Biochemist: The target is a PilZ domain-containing protein from Novosphingobium: MLVKRAAGHEGNSWGAAPRGPVITATYRRGVLRAKVSVSELTCRSARIDSMDAVKPGMLVWITLPGLEARPATVDWTSGFTAGLSFEAPLHPAILDAILDGRIGSVH

The starting binder is a nanobody, numbered sequentially along its chain: DVQLVESGGGLVQAGGSLGLSCAASGTIFRINVMGWYRQAPGKQREMVATSTSRGVTNYADSAKGRFTISRDNAKNTVYLQMNSLKPEDTAVYYCNYQAPAEGGDVAEYWGQGTQVTVSS

Computed backbone of the complex, before any changes:
Amino acid sequence: MLVKRAAGHEGNSWGAAPRGPVITATYRRGVLRAKVSVSELTCRSARIDSMDAVKPGMLVWITLPGLEARPATVDWTSGFTAGLSFEAPLHPAILDAILDGRIGSVH
Amino acid sequence: DVQLVESGGGLVQAGGSLGLSCAASGTIFRINVMGWYRQAPGKQREMVATSTSRGVTNYADSAKGRFTISRDNAKNTVYLQMNSLKPEDTAVYYCNYQAPAEGGDVAEYWGQGTQVTVSS
Repeated sequence: MLVKRAAGHEGNSWGAAPRGPVITATYRRGVLRAKVSVSELTCRSARIDSMDAVKPGMLVWITLPGLEARPATVDWTSGFTAGLSFEAPLHPAILDAILDGRIGSVH
Repeated sequence: DVQLVESGGGLVQAGGSLGLSCAASGTIFRINVMGWYRQAPGKQREMVATSTSRGVTNYADSAKGRFTISRDNAKNTVYLQMNSLKPEDTAVYYCNYQAPAEGGDVAEYWGQGTQVTVSS
């Protein structure tokens, strides 16, 4: 069972620059396809910056470098920033490889 | 390829209930999202409810509290139970199947649609 966050976000990214590496990913919602900036990536979650207007509860697809597309749910939004929860968590070794730049291109 | 077979549409009076089903066959993906979308005359197609293969659900605001999506993964079938139907729920309802595709893309498949008409 995935615990859904209430309003607000631990580690707070409201109005502040994202912390840590920024990764470019492919994003899809319906017919819209775009590249988005992904930050604060964990096994279960990510922050994205995109031009797409999303609402909490919407389903999107994210393709991280070197991986197949994976579904995610929008947990919160703030302007053009959104927090996502992955439907299936990343394996920790895969996360480490992405963050270290060992899978695909980062930045 | 994925084929979708829908059933359950029809005419119902306001306040009534109706159940839809959609069975997927062909190349079935372990990671997939199935759902229901609807389109009323003169309007854009809109999401009604979706369910991931792991059972995570998402509902449009108009459906919350009245509609329930469920699925049977052994049968690759998704269901939409619609209660407390209103005339504004009148639309063609489409089954949708999404799965990972080559190149990090998403493959998307649609059913033919089934008419739901809610009379006042």

How does it sit?

Structural biologist: Every structure and binding effect here is a prediction, and none of these nanobodies has been made or tested. The binder lies across the target's strands, with Ile31 and Val33 of CDR1 against target Trp61 and Pro71. CDR2 reaches target Glu87 and Gly57. CDR3 also covers Trp61, and its acidic residues pair with target Arg28 and Arg33. This design is our first reference.

Biochemist: We begin with N58D, in CDR2. What happens?

Structural biologist: Asn58 hydrogen-bonds to the backbone of target Gly57. Predicted affinity is essentially unchanged, so the reference stays. Asp58 lies against target Met58 and Leu59 and bonds to the Leu59 backbone, apparently an even trade.

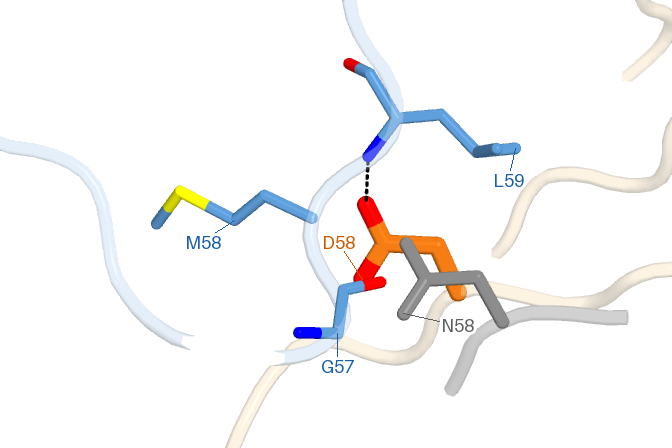
N58D near target Gly57, Met58 and Leu59, with the old side chain gray, the new one orange and target residues blue. Only one of the repeated predictions is pictured each time, with dashes for its possible hydrogen bonds; the text goes by what most predictions agree on, which may be fewer bonds.

Biochemist: What about D105F, in CDR3?

Structural biologist: Asp105 forms a salt bridge with target Arg33. Predicted affinity decreases sharply, and no reliable binding arrangement emerges. Phenylalanine adds bulk and cannot pair with the charge, either of which could be responsible.

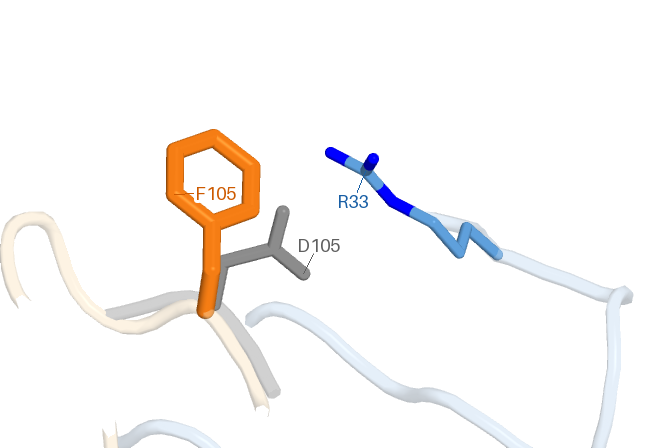
D105F near target Arg33.

Biochemist: And R54N, in CDR2?

Structural biologist: Arg54 holds target Glu87 through a salt bridge and a backbone hydrogen bond. The predicted effect is strongly negative, leaving the binder's placement uncertain. Short, neutral asparagine probably cannot replace arginine's reach and charge.

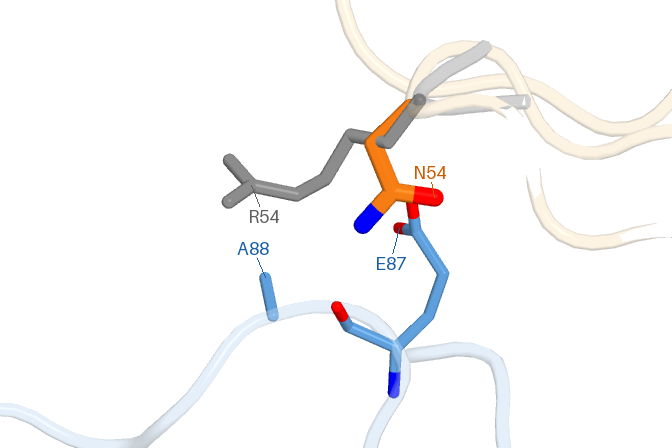
R54N near target Glu87 and Ala88.

Biochemist: How does T52L fare, in the same loop?

Structural biologist: Thr52 touches target Glu87 and hydrogen-bonds to it. Predicted affinity increases greatly, and this becomes the reference. Leu52 rests against target Pro71 and Glu87, while the binder's backbone at Ser53, Gly55 and Val56 gains hydrogen bonds to Glu87. The loop seems to settle around that acid, more than repaying the lost hydroxyl.

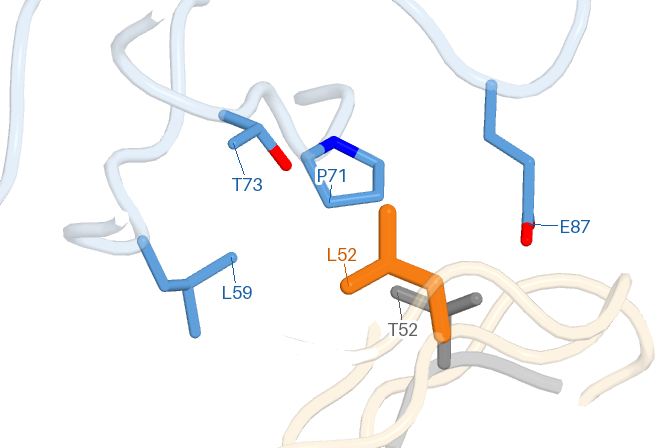
T52L near target Leu59, Pro71, Thr73 and Glu87.

Biochemist: What does V33I do, in CDR1?

Structural biologist: Val33 sits against target Leu59, Trp61 and Pro71. There is a large decrease in predicted affinity, with no dependable model of the complex. With the present neighbours, this hydrophobic patch may lack room for another carbon.

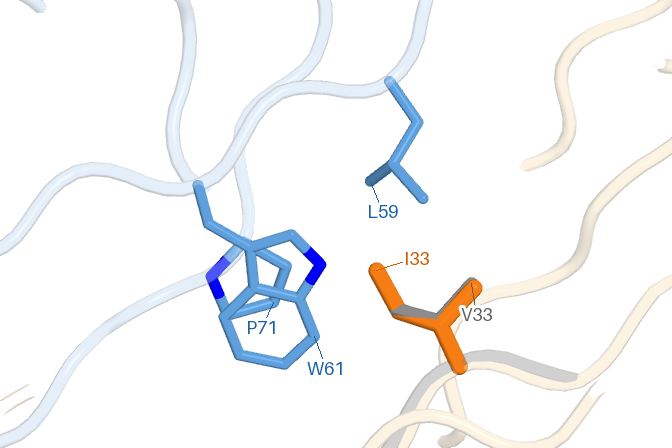
V33I near target Leu59, Trp61 and Pro71.

Biochemist: And V33I+T50I+L52S?

Structural biologist: Val33 covers that patch, Thr50 in CDR2 has no consistent target contact, and Leu52 meets target Pro71 and Glu87. Together they have a strongly negative predicted effect. The binder cannot be placed reliably, and no single mutation can be blamed.

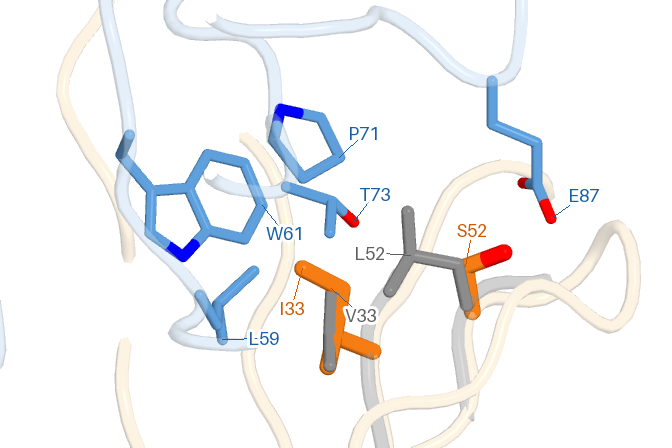
V33I+L52S near target Leu59, Trp61, Pro71 and Glu87.

Biochemist: What does N58D do on the Leu52 reference?

Structural biologist: Here Asn58 touches target Gly57 and hydrogen-bonds to target Thr73. Predicted affinity decreases steeply, and the binding geometry is unresolved. Asparagine can donate a hydrogen bond where aspartate cannot, which may matter in this arrangement of CDR2.

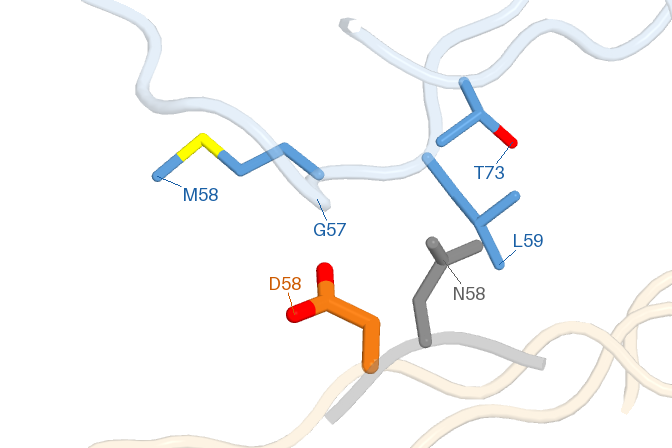
N58D near target Gly57, Met58, Leu59 and Thr73.

Biochemist: How about P100A, in CDR3?

Structural biologist: Pro100 lies against target Trp61 and Glu68. The predicted effect is negative and large. The binder docks differently, and Ala100 keeps only the Trp61 contact. Proline's ring probably both fits this surface and holds the loop in shape.

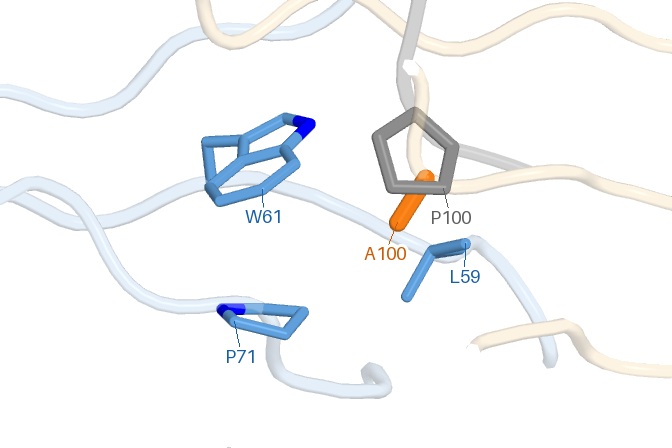
P100A with target Leu59, Trp61 and Pro71.

Biochemist: What comes of V33I+L52S+E108D?

Structural biologist: Val33 touches target Leu59, Trp61 and Pro71, Leu52 touches Pro71 and Glu87, and Glu108 in CDR3 pairs with target Arg28. Predicted affinity increases, and all three are carried into a new reference.

Asp108 bridges both Arg28 and Arg33 of the target. Ile33 keeps Leu59 and Trp61, while Ser52 touches Leu59 and hydrogen-bonds to Glu87. The binder's Asp61 gains a salt bridge to target Lys55, and its Gln98 a bond to the target's Gly30 backbone, though Ser53 and Gly55 release Glu87. The wider charge network may help, but this round cannot divide the credit.

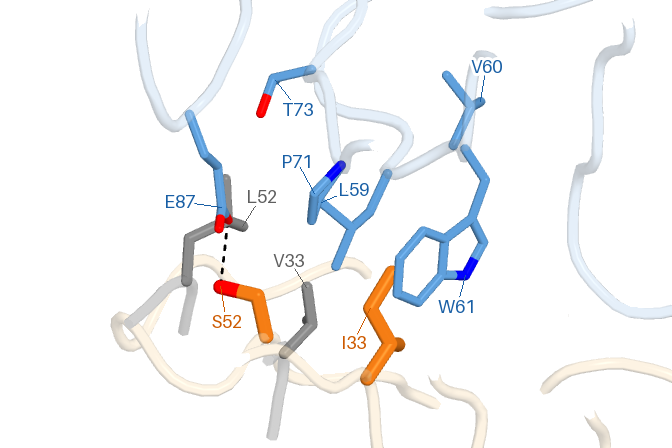
V33I+L52S near target Leu59, Trp61, Pro71 and Glu87.

Biochemist: What happens with S52E?

Structural biologist: Ser52 has that Leu59 contact and the hydrogen bond to target Glu87. Predicted affinity decreases substantially. Glu52 touches both residues but brings a negative charge close to Glu87, so repulsion is the likely cause.

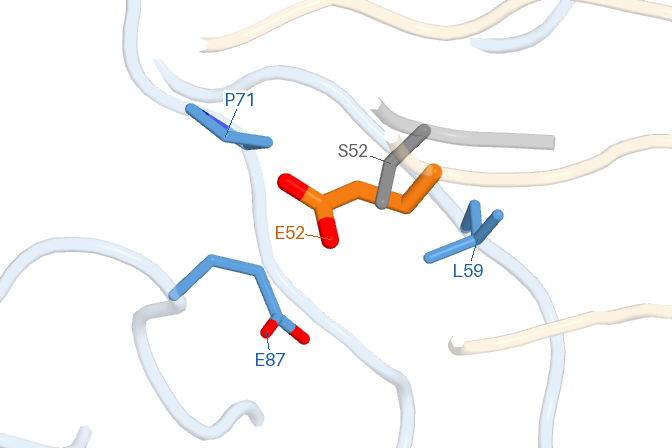
S52E near target Leu59, Pro71 and Glu87.

Biochemist: And V56H+N58L+D108Q?

Structural biologist: In CDR2, Val56 touches target Leu59 and Asn58 now touches target Met58, while Asp108 bridges the two arginines. The set has a large negative predicted effect. His56 bonds to the target's Gly57 backbone, Leu58 makes only glancing contact, and Gln108 bonds to the target's Gly30 backbone. The binder's Asp105 picks up Arg28, but its Asp61 loses Lys55. Weaker charge pairing is plausible, though no mutation is isolated.

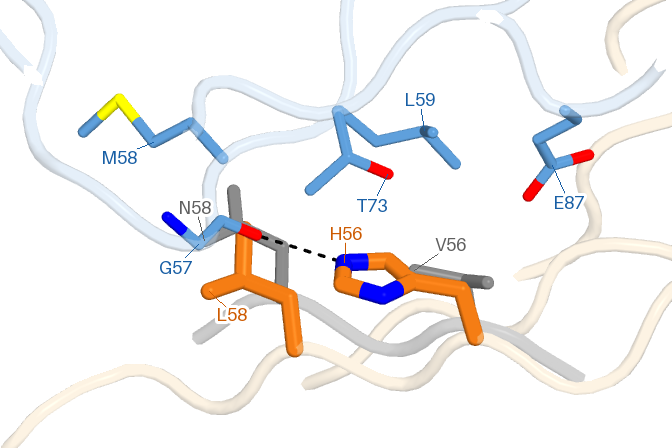
V56H+N58L near target Gly57, Met58 and Leu59.

Biochemist: What about D108E alone?

Structural biologist: Asp108 pairs with target Arg28 and Arg33. Lengthening it produces a large decrease in predicted affinity. Glu108 keeps only Arg28, and the binder's Gln98 loses its bond to target Gly30. This isolates Asp108 as important alongside Ile33 and Ser52, probably because the shorter side chain positions its charge for both arginines.

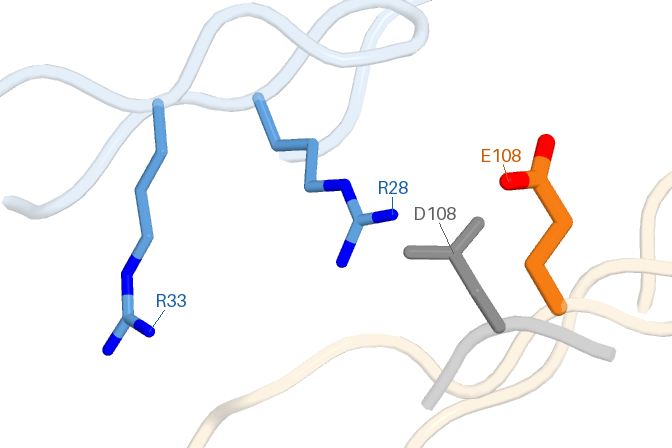
D108E near target Arg28 and Arg33.

Biochemist: How does S51L+V56I+G104F turn out?

Structural biologist: Ser51 in CDR2 only grazes target Leu59, Val56 rests on it, and the backbone of Gly104 in CDR3 hydrogen-bonds to target Thr63. The predicted effect is negative. Leu51 and Ile56 make much the same contacts as before, while Phe104 trades the Thr63 bond for contact with target Gly66 and Leu67. These contacts do not reveal which mutation costs most.

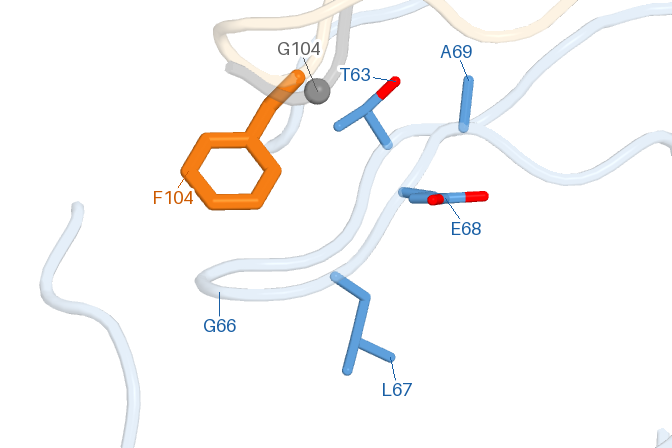
G104F near target Thr63, Gly66 and Leu67.

Biochemist: And D108G?

Structural biologist: Asp108 is the acid shared by target Arg28 and Arg33. Predicted affinity decreases drastically, with no trustworthy placement of the binder. Glycine removes the charge and probably loosens the loop as well.

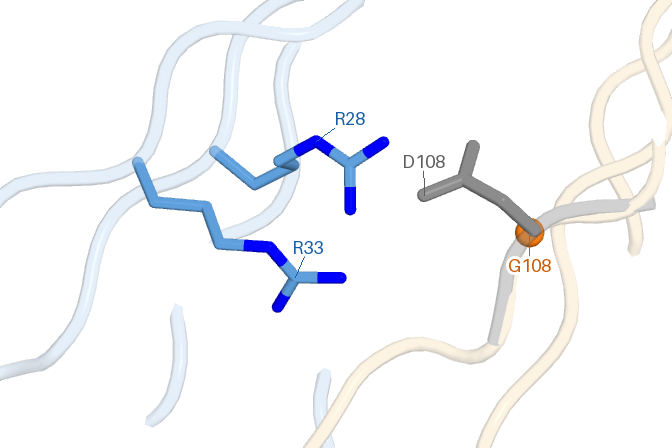
D108G near target Arg28 and Arg33.

Biochemist: What does N58D do on the present reference?

Structural biologist: Asn58 touches target Met58, without the earlier bond to Thr73. Predicted affinity increases, making this the reference. Asp58 keeps Met58, adds target Leu59 and hydrogen-bonds to its backbone. The same mutation has now been neutral, harmful and helpful, perhaps depending on what asparagine gives up: a hydrogen bond in the earlier rounds, but none here.

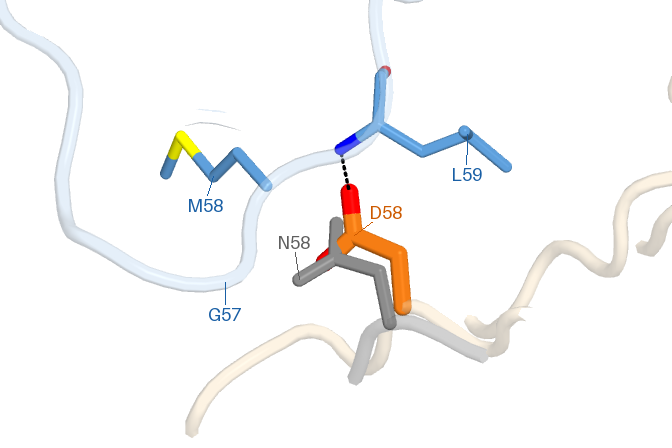
N58D near target Gly57, Met58 and Leu59.

Biochemist: What about P100I?

Structural biologist: Pro100 still rests against target Trp61 and Glu68. The predicted effect is strongly negative, and the complex has no well-defined arrangement. With both alanine and isoleucine faring poorly, proline's shape and rigidity seem to matter more than hydrophobicity alone.

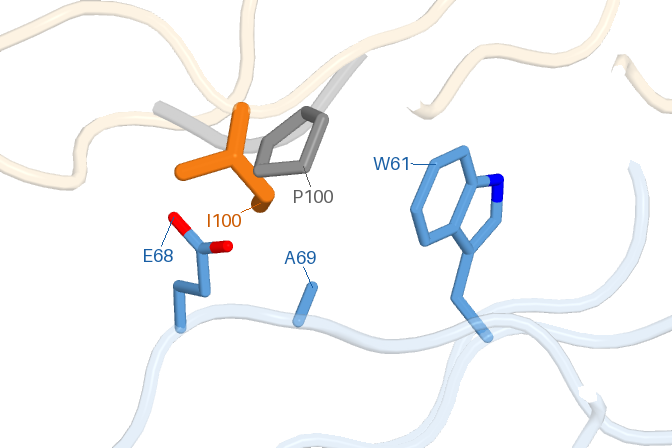
P100I near target Trp61, Glu68 and Ala69.

Biochemist: How does G104H fare?

Structural biologist: Gly104 bonds through its backbone to target Thr63. Predicted affinity holds about steady, so the reference keeps glycine. His104 instead touches target Gly66 and Leu67 and bonds to the Leu67 backbone, while the binder's framework Tyr37 gains contact with target Val31. The gains seem to balance the loss, so a large side chain can fit here.

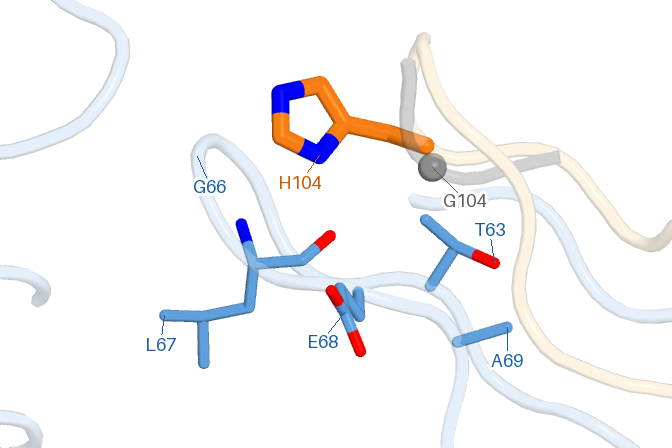
G104H near target Thr63, Gly66 and Leu67.

Biochemist: And N32T+P100R+D108N?

Structural biologist: Asn32 in CDR1 just brushes target Trp61, Pro100 meets Trp61 and Glu68, and Asp108 pairs with both arginines. A steep decrease in predicted affinity follows, without a credible binding geometry. Losing the proline or the acid would fit earlier rounds, but their shares cannot be separated.

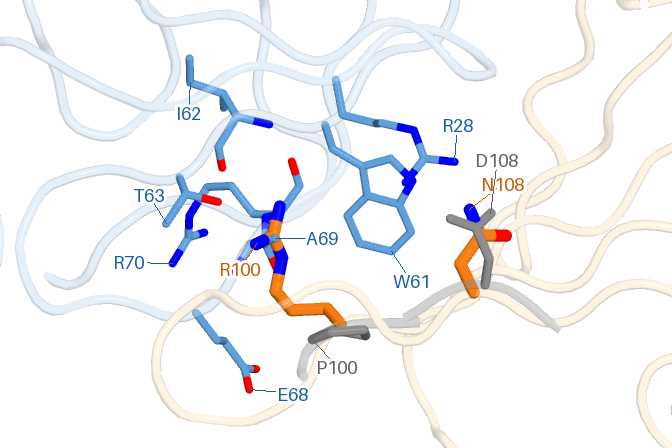
P100R+D108N near target Arg28, Trp61 and Glu68.

Biochemist: What comes of N32G+D105A+V106P?

Structural biologist: Asn32 skims target Trp61, and Asp105 pairs with target Arg33. Val106 in CDR3 touches Trp61 and bonds through its backbone to Arg33. The predicted effect is heavily negative. Gly32 remains peripheral, Ala105 cannot form the salt bridge, and Pro106 touches target Arg28, Trp61 and Ala69 but loses the backbone bond. The binder's Ile31 also leaves Trp61. Releasing Arg33 is a likely contributor, though the mutations are not separated.

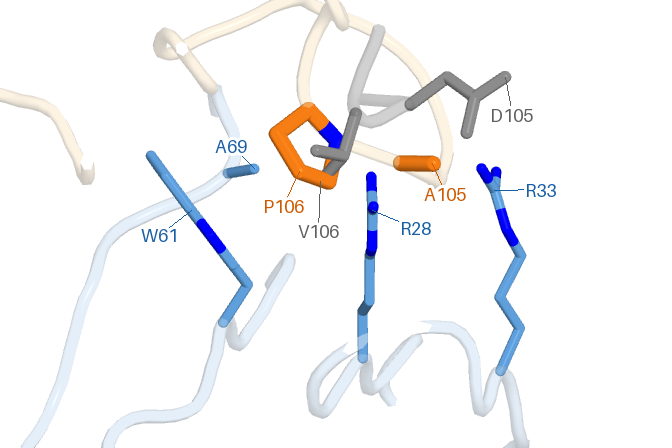
V106P+D105A near target Arg28, Arg33, Trp61 and Ala69.

Biochemist: Which design comes out best overall?

Structural biologist: The one carrying V33I+T52S+N58D+E108D relative to the start. Its predicted affinity is far higher, and its interface is modelled with confidence. Its sequence is: DVQLVESGGGLVQAGGSLGLSCAASGTIFRINIMGWYRQAPGKQREMVATSSSRGVTDYADSAKGRFTISRDNAKNTVYLQMNSLKPEDTAVYYCNYQAPAEGGDVADYWGQGTQVTVSS

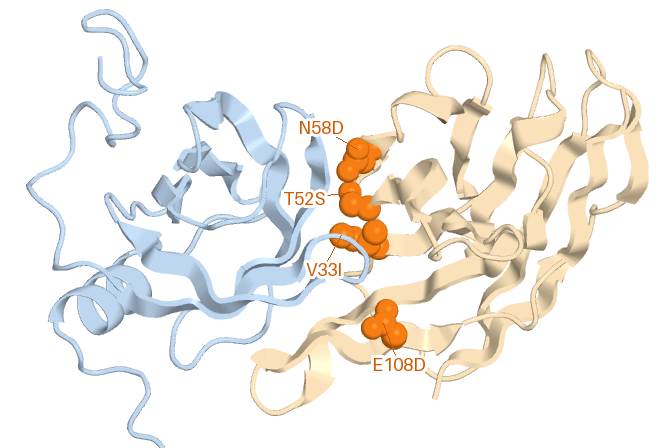
The whole final complex, with the target pale blue, the binder pale orange and side chains that differ from the start as orange spheres.

Biochemist: So what does this target want from a binder?

Structural biologist: The predictions favor compact hydrophobic side chains over target Leu59, Trp61 and Pro71, supplied by the binder's Ile31, Ile33, Pro100 and Val106, with Gln98 hydrogen-bonding to Trp61. Target Arg28 and Arg33 call for acids: Asp105, and at 108 aspartate rather than glutamate in the final setting. Target Glu87 suits Arg54 and an uncharged residue at 52, either leucine or serine depending on the neighbours. At the edge, the binder's Asp58 bonds to the Leu59 backbone and its Asp61 pairs with target Lys55, while position 104 accepts glycine or histidine.

They disfavor an acid at 52 beside target Glu87, replacing Pro100 or Arg54, and removing the charge at 105 or 108. Ile33 and Asp58 are favored only in the right company, since each sharply lowers predicted affinity when added alone to the Leu52 design.